Scientist: How does a nanobody grip a surface where acidic side chains, exposed aromatic rings and loop backbone lie side by side? Burying the polar groups costs them their water, while the rings need cover.

Colleague: That is the problem at this site on the ribosomal subunit interface protein from Microbulbifer. None of these binders has been made or tested, so all structures and binding effects are predictions.

Scientist: The target sequence is: MIELEINAENYDLTDDLKKHIEEKFGGLDEYLNTLERARIAVSWEGGENEQSRVSTQVWGPGHQFDASDIDWQAITAIDKAHHKLLKQIRREHSREISERNRR

The starting nanobody, our first baseline, is: QVQLVETGGGLVQAGGSLRLSCAASGNISSIGIMGWFRQAPGKQRELVAAIRRNGTTKYADSVKGRFTISRDNTKGSVYLQMNSLKPEDTAVYYCAATSRRSRSGEFPYWGRGTQVTVSS

The predicted pose of the binder on its target:
């Protein structure tokens, strides 16, 4: 289980959106078991081009991964950032397996 | 506080066109972004198109070039012109809206939906 921190920056965060973030990020250690903590920030950009910005960070000993994205919907921005983050994590895990197999 | 009602759904042959309309009632001035979502049987509901009060638009990749969203801020209405329809466009289409009173990209207001069926 990853220790998850969710921050709202100028954003009216709902319980449903919190649950969605927990579902997406709470199990990232399934993909790389050294991951221990995650920080997710959701912010609202007001004015003429209203949109949600999501920043994600996950880390553990020897690893840190970061991804961010934007969308008119926060849930979409979260899903896009999560996808980017997973690509990084999977790439690193594959690299480590390949290195282990060459030894 | 806001009610949304869709009209214009129906059965159409592939290659045909339909125009969906959505009328808002209640506190129309509190409406922010308006949009259309769709849900086919056994699939997740997806955003089709959305439009801000200032007229900027956003479309799902699958409908770009075929669908056009527009709105009338005075009436509180939003429209979806659907051209070159395909069987894959078959779904229940929902009108949805955000609130200007919240700092959120989530849609609290939803209509009941209107069925669009595209036959091959």
């Amino acid at each position: 289980m990853i220790e998850l921190e969710i921050n709202a920056e100028n954003y009216d965060l709902t319980d449903d959106l919190k649950k969605h973030i927990e579902e997406k990020f709470g199990g990232l250690d399934e993909y790389l078991n050294t991951l221990e903590r995650a920080r997710i920030a959701v912010s609202w950009e007001g004015g003429e081009n209203e949109q949600s910005r999501v920043s994600t960070q996950v880390w553990g000993p020897g690893h840190q991964f970061d991804a961010s994205d934007i969308d008119w919907q926060a849930i979409t921005a979260i899903d896009k950032a999560h996808h980017k983050l997973l690509k990084q994590i999977r790439r690193e895990h594959s690299r480590e397996i390949s290195e282990r197999n060459r030894r | 506080q806001v009610q949304l009602v869709e009209t214009g759904g129906g059965l159409v042959q592939a290659g045909g066109s339909l125009r969906l309309s959505c009328a808002a009632s209640g506190n129309i001035s509190s409406i922010g972004i308006m949009g259309w979502f769709r849900q086919a049987p056994g699939k997740q509901r997806e955003l089709v198109a959305a439009i801000r009060r200032n007229g900027t638009t956003k479309y799902a990749d699958s409908v770009k070039g075929r669908f056009t969203i527009s709105r009338d801020n005075t009436k509180g209405s939003v429209y979806l012109q659907m051209n070159s329809l395909k069987p894959e466009d078959t779904a229940v289409y929902y009108c949805a809206a955000t609130s200007r009173r919240s700092r959120s990209g989530e849609f609290p207001y939803w209509g009941r939906g209107t069925q669009v069926t595209v036959s091959s």

Numbering is sequential along each chain, rather than by an antibody scheme. Replaced residues are always the binder's, and the residues they touch are the target's.

The first design has lysine in place of Thr56, isoleucine in place of Arg103 and aspartate in place of Glu106. In CDR2, Thr56 grazes Trp72. In CDR3, Arg103 hydrogen-bonds to Asn10, lies against Trp44 and holds Asp12 by a salt bridge and backbone hydrogen bonds, while Glu106 bonds to Ala74's backbone. Is it true that this binds more poorly than the baseline?

Colleague: Yes, far more poorly by prediction, with no reliable placement on the target. Isoleucine cannot supply arginine's charge, a plausible cause, though the three replacements cannot be separated.

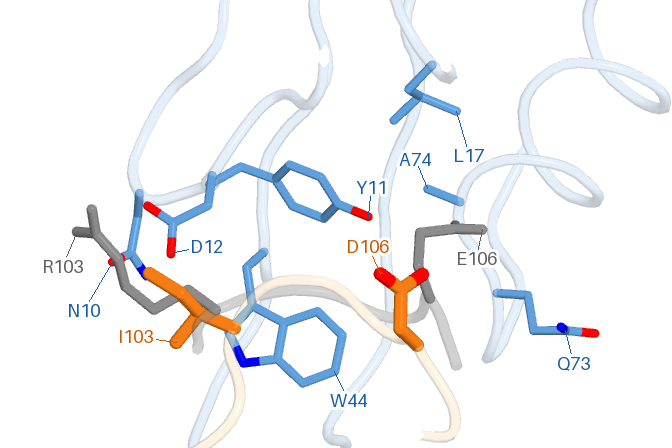
Isoleucine at 103 and aspartate at 106 near target Asn10, Asp12 and Ala74, with old side chains gray, new ones orange and target residues blue. Dashes in these pictures mark polar contacts in a single prediction; the text goes by what most predictions agree on, which may be fewer bonds.

Scientist: Ser104 in CDR3 rests against Tyr11 and hydrogen-bonds to it. Does aspartate in place of Ser104 improve binding, or is it a liability?

Colleague: It is a predicted liability. Aspartate keeps a backbone bond to Tyr11 and also touches Asp12, but binder Gly105 loses its bond to Tyr11, and Glu106 its bond to Ala74. A larger, acidic group beside an acid may displace the loop.

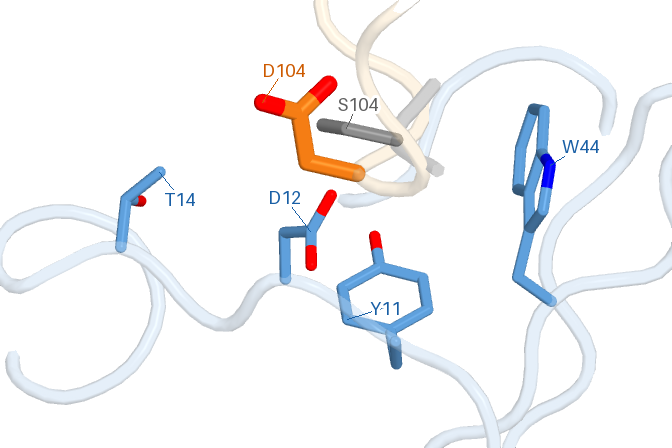
Aspartate at 104 near target Tyr11 and Asp12.

Scientist: Take serine in place of Thr57, proline in place of Arg103 and phenylalanine in place of Ser104. Thr57 in CDR2 brushes Trp72, and the others hold Asp12 and Tyr11. Is that deleterious?

Colleague: Yes, severely so in the prediction, and no convincing complex forms. Proline lacks both a charge and a backbone NH, which could matter beside Asp12, but it is not the only change.

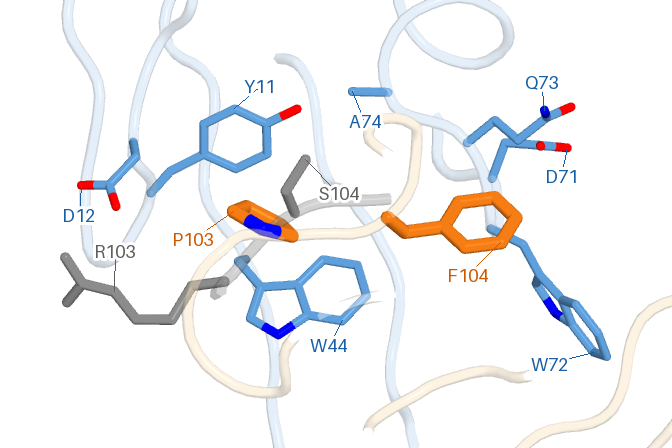
Proline at 103 and phenylalanine at 104 near target Tyr11, Asp12 and Trp44.

Scientist: Arg52 in CDR2 lies against Asn49 and Trp72 and hydrogen-bonds to Glu50's backbone. Would tyrosine in place of Arg52 bind weaker or stronger?

Colleague: Much weaker, the prediction says, with no dependable binding position. A rigid ring probably cannot copy the way arginine covers tryptophan while reaching a backbone carbonyl.

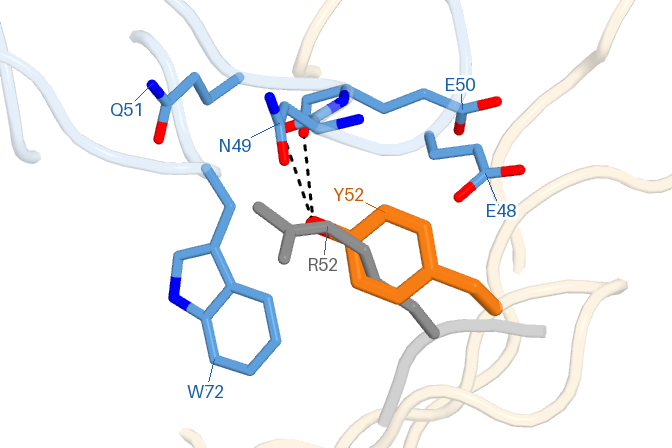
Tyrosine at 52 near target Asn49, Glu50 and Trp72.

Scientist: Consider asparagine in place of Ser102, threonine in place of Ser104 and leucine in place of Gly105, all in CDR3. Ser102 skims Asp12, and the others bond to Tyr11, glycine through its backbone. I claim this binds better. Do you agree?

Colleague: I disagree; it is predicted to bind far worse, and its placement is uncertain. Added bulk may crowd the loop, though no single replacement can be blamed.

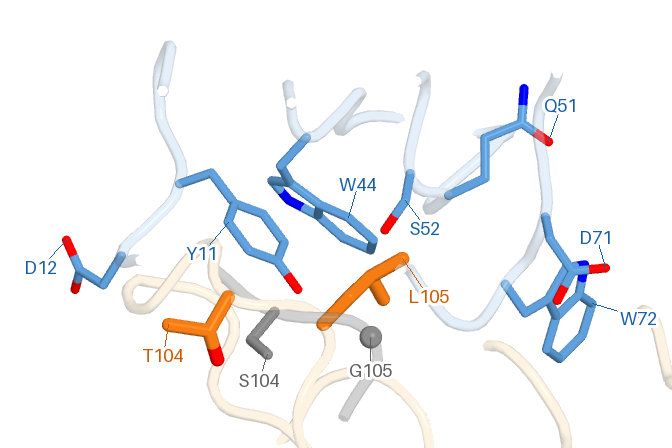
Threonine at 104 and leucine at 105 near target Tyr11, Asp12 and Trp44.

Scientist: True or false: leucine in place of Ser104, Tyr11's partner, would favor binding.

Colleague: False; it is expected to disfavor binding strongly, and no credible arrangement emerges. Leucine is larger and has no hydroxyl, and either difference could matter.

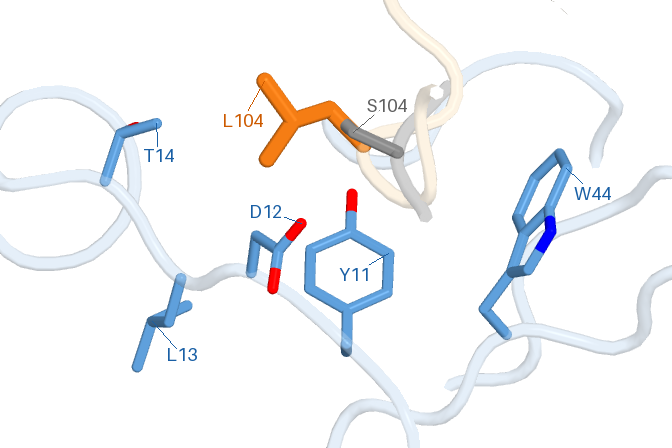
Leucine at 104 near target Tyr11 and Asp12.

Scientist: And isoleucine in place of Ser104, at that same Tyr11 contact? Am I right that it binds more poorly?

Colleague: Yes, the predicted loss is large. Isoleucine leaves Tyr11 for Asp12, while binder Arg103 stops packing against Asp12 and Glu106 loses its Ala74 bond. With aspartate and leucine also faring badly, this position seems to suit a small, neutral, polar residue.

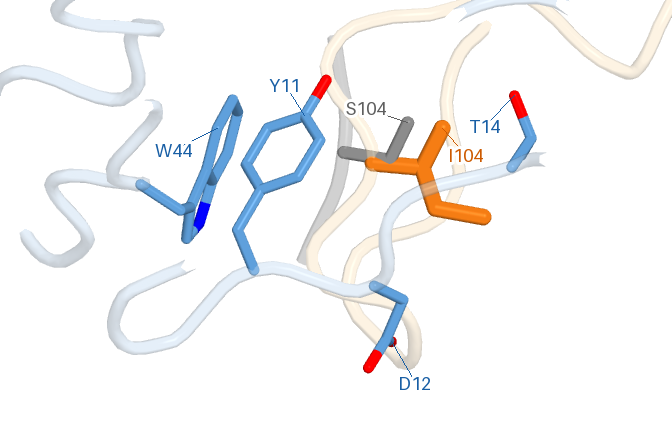
Isoleucine at 104 near target Tyr11 and Asp12.

Scientist: Does glycine in place of Arg52, which touches Asn49, Glu50 and Trp72, help or hurt?

Colleague: It hurts badly in the prediction, leaving no well-defined complex. Since both a ring and an absent side chain fare poorly, arginine's reach and hydrogen bonding probably matter more than simply fitting the space.

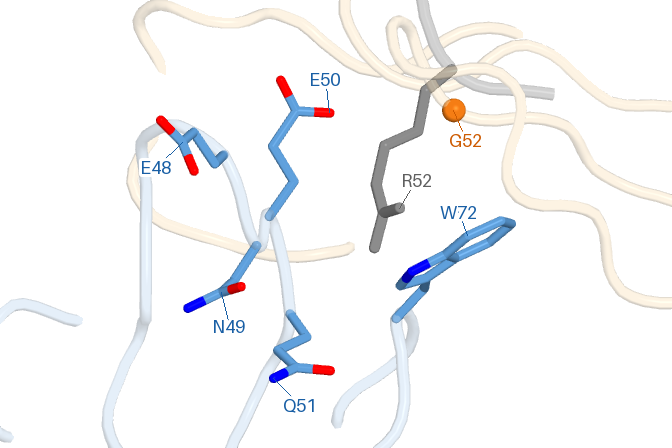
Glycine at 52 near target Asn49, Glu50 and Trp72.

Scientist: Now take leucine in place of Ala50, histidine in place of Arg52 and valine in place of Ser104. Ala50 in CDR2 sits against Trp72, as does Arg52, and Ser104 meets Tyr11. Is this deleterious?

Colleague: Yes, predicted binding drops sharply, and the binder finds no clear seat. Positions 52 and 104 are each sensitive alone, so this says little about leucine at 50.

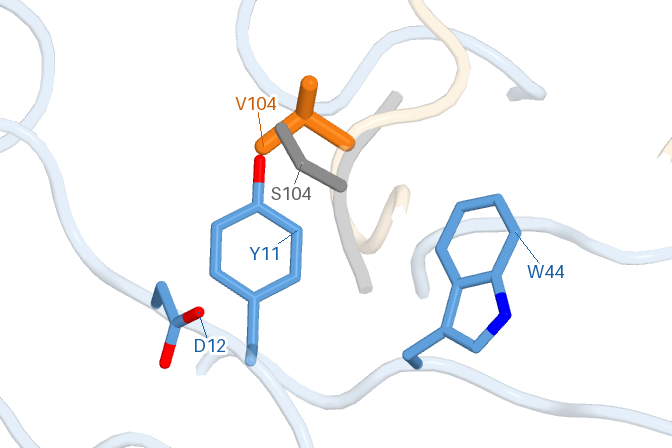
Valine at 104 near target Tyr11, Asp12 and Trp44.

Scientist: Ser102 only skims Asp12. Would leucine in place of Ser102 bind weaker or stronger?

Colleague: Stronger, by prediction, and this becomes the baseline. Leucine itself still just skims Asp12. Elsewhere, binder Arg52 gains packing against Glu50, and Glu106 trades its Ala74 bond for a bond to Thr14 and contact with Leu17. The benefit may come through loop shape, since leucine's own contacts don't explain it.

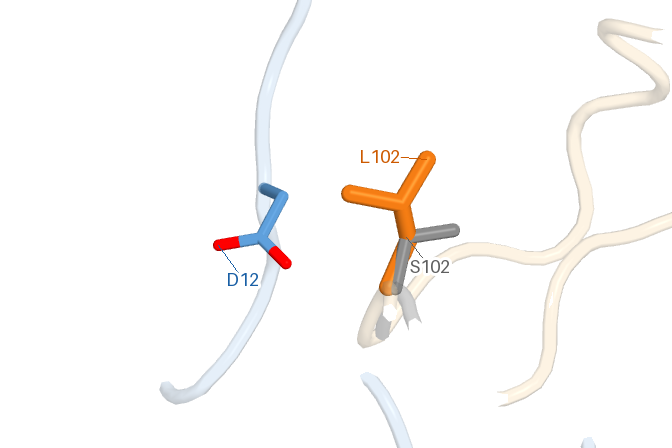
Leucine at 102 near target Asp12.

Scientist: Suppose we add valine in place of Ile33, tryptophan in place of Ala50 and aspartate in place of Ser104. Ile33 in CDR1 lies against Glu50 and Trp72, Ala50 against Trp72, and Ser104 against Tyr11. I claim a better binder. Do you agree?

Colleague: No, it is computed to be far worse, without a trustworthy fit. Aspartate is already unfavorable alone, and a large ring may crowd target Trp72, but their shares are unknown.

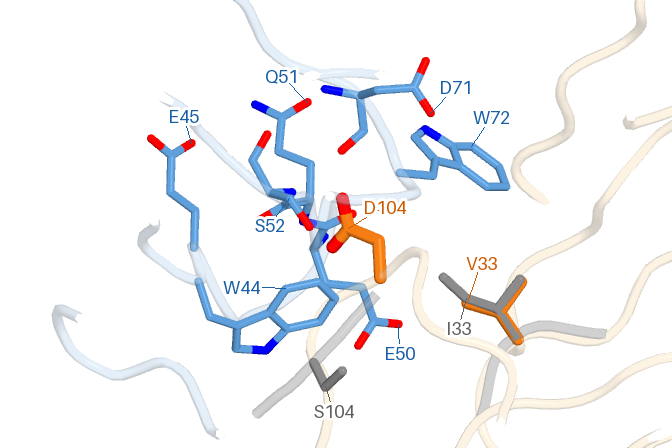
Valine at 33 and aspartate at 104, laid onto the earlier design's pose, with target Trp44, Glu50 and Trp72.

Scientist: In CDR3, Thr98, Ser99 and Pro108 make no lasting target contact. True or false: tyrosine in place of Thr98, aspartate in place of Ser99 and valine in place of Pro108 would favor binding.

Colleague: True, as predicted, and all three join Leu102 in the baseline. Tyr98 packs against Trp44 and hydrogen-bonds to Trp72's backbone, while the other two stay out of steady contact. Binder Thr56 settles against Trp72, Gly105 makes a backbone bond with Ala74, and Glu106 bonds to Tyr11. Glu106 leaves Leu17, and framework Phe37 leaves Gln73. Tyrosine's ring and hydroxyl suit this spot, but the gain belongs to the trio.

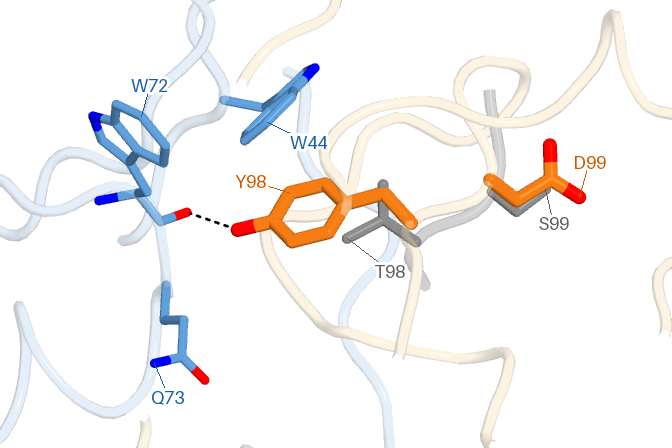
Tyrosine at 98 and aspartate at 99 near target Trp44, Trp72 and Gln73.

Scientist: Take glycine in place of Lys58, phenylalanine in place of Tyr98 and isoleucine in place of Leu102. Lys58 in CDR2 forms a salt bridge with Asp71 and covers Trp72, Tyr98 links Trp44 and Trp72, and Leu102 brushes Asp12 and Trp44. Is it true that this binds more poorly?

Colleague: Yes, by a wide predicted margin. Glycine loses the salt bridge and hardly reaches Trp72, phenylalanine keeps Trp44 but drops the backbone bond, and isoleucine brushes only Asp12. Binder Glu106 also releases Tyr11. The lost polar contacts probably contribute, in unknown proportions.

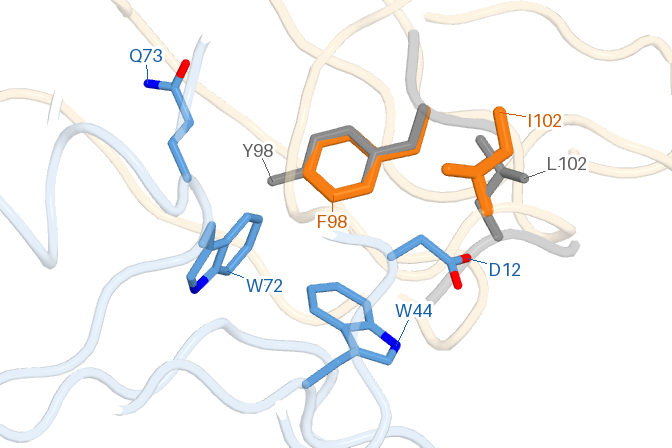
Phenylalanine at 98 and isoleucine at 102 near target Asp12, Trp44 and Trp72.

Scientist: What about valine in place of Asn54, glutamate in place of Tyr98 and lysine in place of Ser104? Asn54 in CDR2 touches Glu48 and bonds to its backbone, Tyr98 meets both tryptophans, and Ser104 now only grazes Tyr11 and Trp44. Improvement or liability?

Colleague: A major predicted liability, with no secure placement. Valine's side chain cannot hydrogen-bond, glutamate has no ring and lysine adds bulk, so any of them could be responsible.

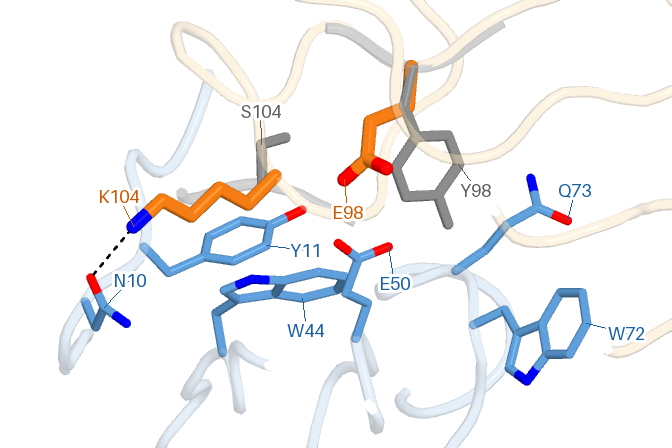
Glutamate at 98 and lysine at 104 near target Tyr11, Trp44 and Trp72.

Scientist: Is aspartate in place of Tyr98 deleterious alone, given tyrosine's contacts with Trp44 and Trp72?

Colleague: Yes, heavily so in the prediction. Aspartate makes no lasting contact, and binder Arg103 stops packing against Asp12. This isolates position 98 and suggests that a short acid cannot stand in for a ring with a far-reaching hydroxyl.

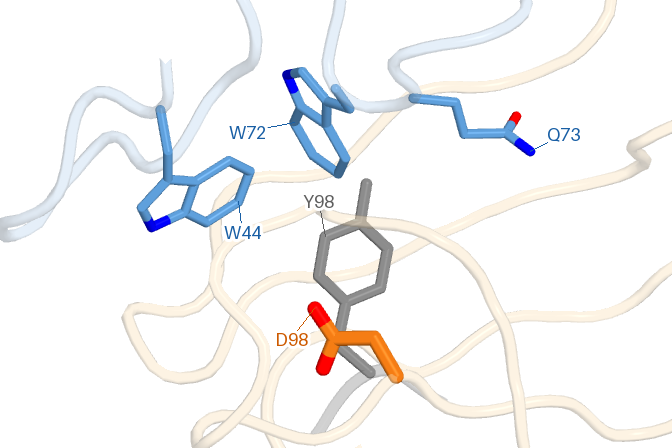
Aspartate at 98 near target Trp44 and Trp72.

Scientist: Consider valine in place of Ile33, leucine in place of Arg52 and phenylalanine in place of Glu106. The first two touch Glu50 and Trp72, and Glu106 bonds to Tyr11. Weaker or stronger?

Colleague: Much weaker, as modelled. Valine keeps only Trp72, leucine just brushes Glu48 and Asn49, and phenylalanine lies against Asp16 and Ile75. Binder Leu47, Tyr98 and Phe107 gain packing on Trp72, but Thr56 loses it, Asn54 loses its Glu48 bond and Lys58 its salt bridge. The new packing apparently cannot repay the lost polar contacts.

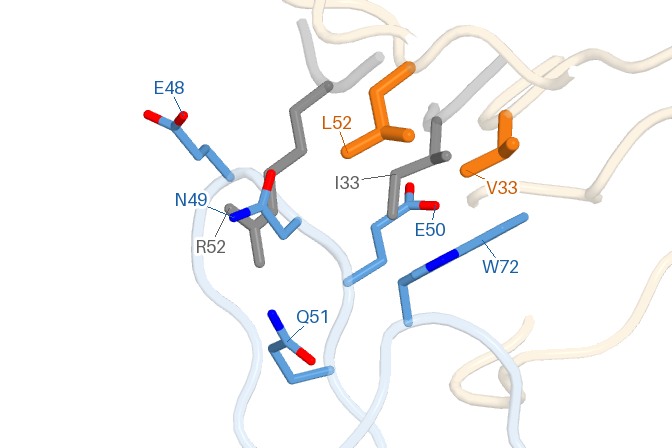
Valine at 33 and leucine at 52 near target Glu48, Asn49, Glu50 and Trp72.

Scientist: Take tyrosine in place of Asn54, tryptophan in place of Arg103 and asparagine in place of Phe107. These positions hold Glu48, Asp12 and Gln73, respectively. I claim this binds better. Do you agree?

Colleague: I disagree; predicted binding is far worse, and no stable placement appears. Every design lacking Arg103 fares this way, although each carries other replacements too.

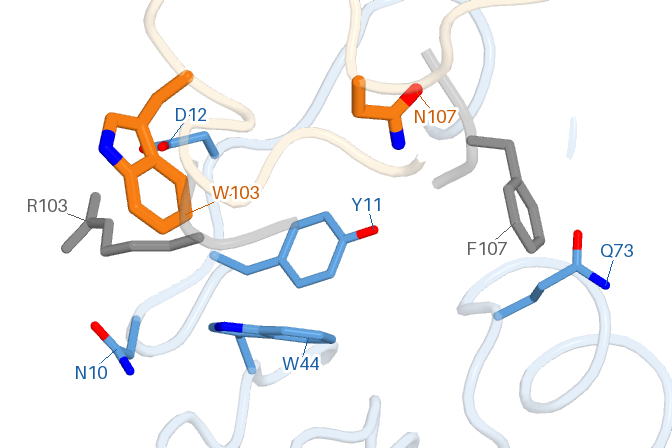
Tryptophan at 103 and asparagine at 107, laid onto the earlier design's pose, with target Asp12, Trp44 and Gln73.

Scientist: Leu102 brushes Asp12 and Trp44. True or false: lysine in place of Leu102 would favor binding.

Colleague: False; predicted binding is about unchanged, so leucine stays. Lysine brushes the same residues and forms no salt bridge with Asp12. A nearby opposite charge seems to earn little without a direct pairing.

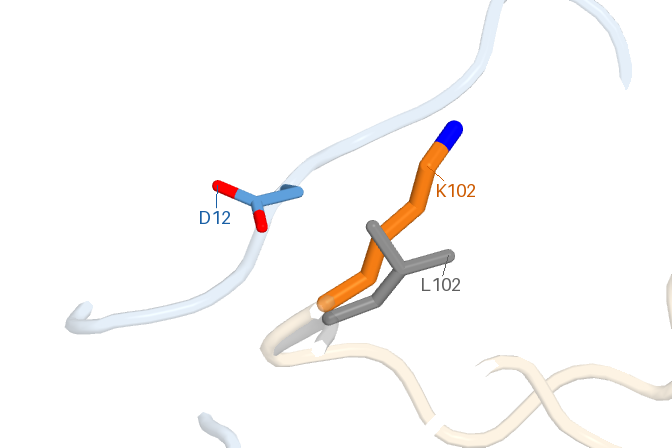
Lysine at 102 near target Asp12.

Scientist: Which design is best overall?

Colleague: The one with Tyr98, Asp99, Leu102 and Val108. It is predicted to bind far better than the start, with a confidently modelled interface. Its sequence is: QVQLVETGGGLVQAGGSLRLSCAASGNISSIGIMGWFRQAPGKQRELVAAIRRNGTTKYADSVKGRFTISRDNTKGSVYLQMNSLKPEDTAVYYCAAYDRRLRSGEFVYWGRGTQVTVSS

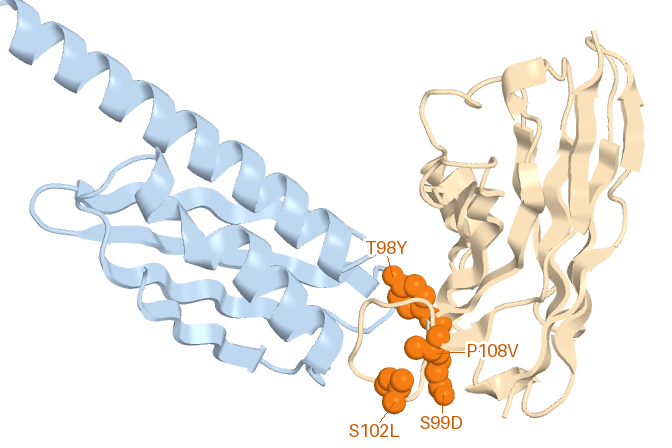
The final complex, with the target pale blue, the binder pale orange and side chains that differ from the start as orange spheres.

Scientist: So what does this target want from a binder?

Colleague: The predictions favor covering its tryptophans while satisfying the polar groups around them. Binder Ile33, Ala50, Arg52, Thr56 and Lys58 surround target Trp72, with Arg52 also bonding to Glu50's backbone and Lys58 pairing with Asp71. Binder Tyr98 offers a ring to Trp44 and a hydrogen bond to Trp72's backbone, and Arg103 supplies a positive charge for Asp12. Binder Asn54, Gly105 and Glu106 add hydrogen bonds, and Phe107 covers Gln73.

Single replacements give the firmest support to arginine at 52, tyrosine at 98 and serine at 104, while the peripheral position 102 accepts leucine or lysine. The predictions disfavor bulk or an acid at 104, a short acid at 98, and trading well-placed polar contacts for hydrophobic packing.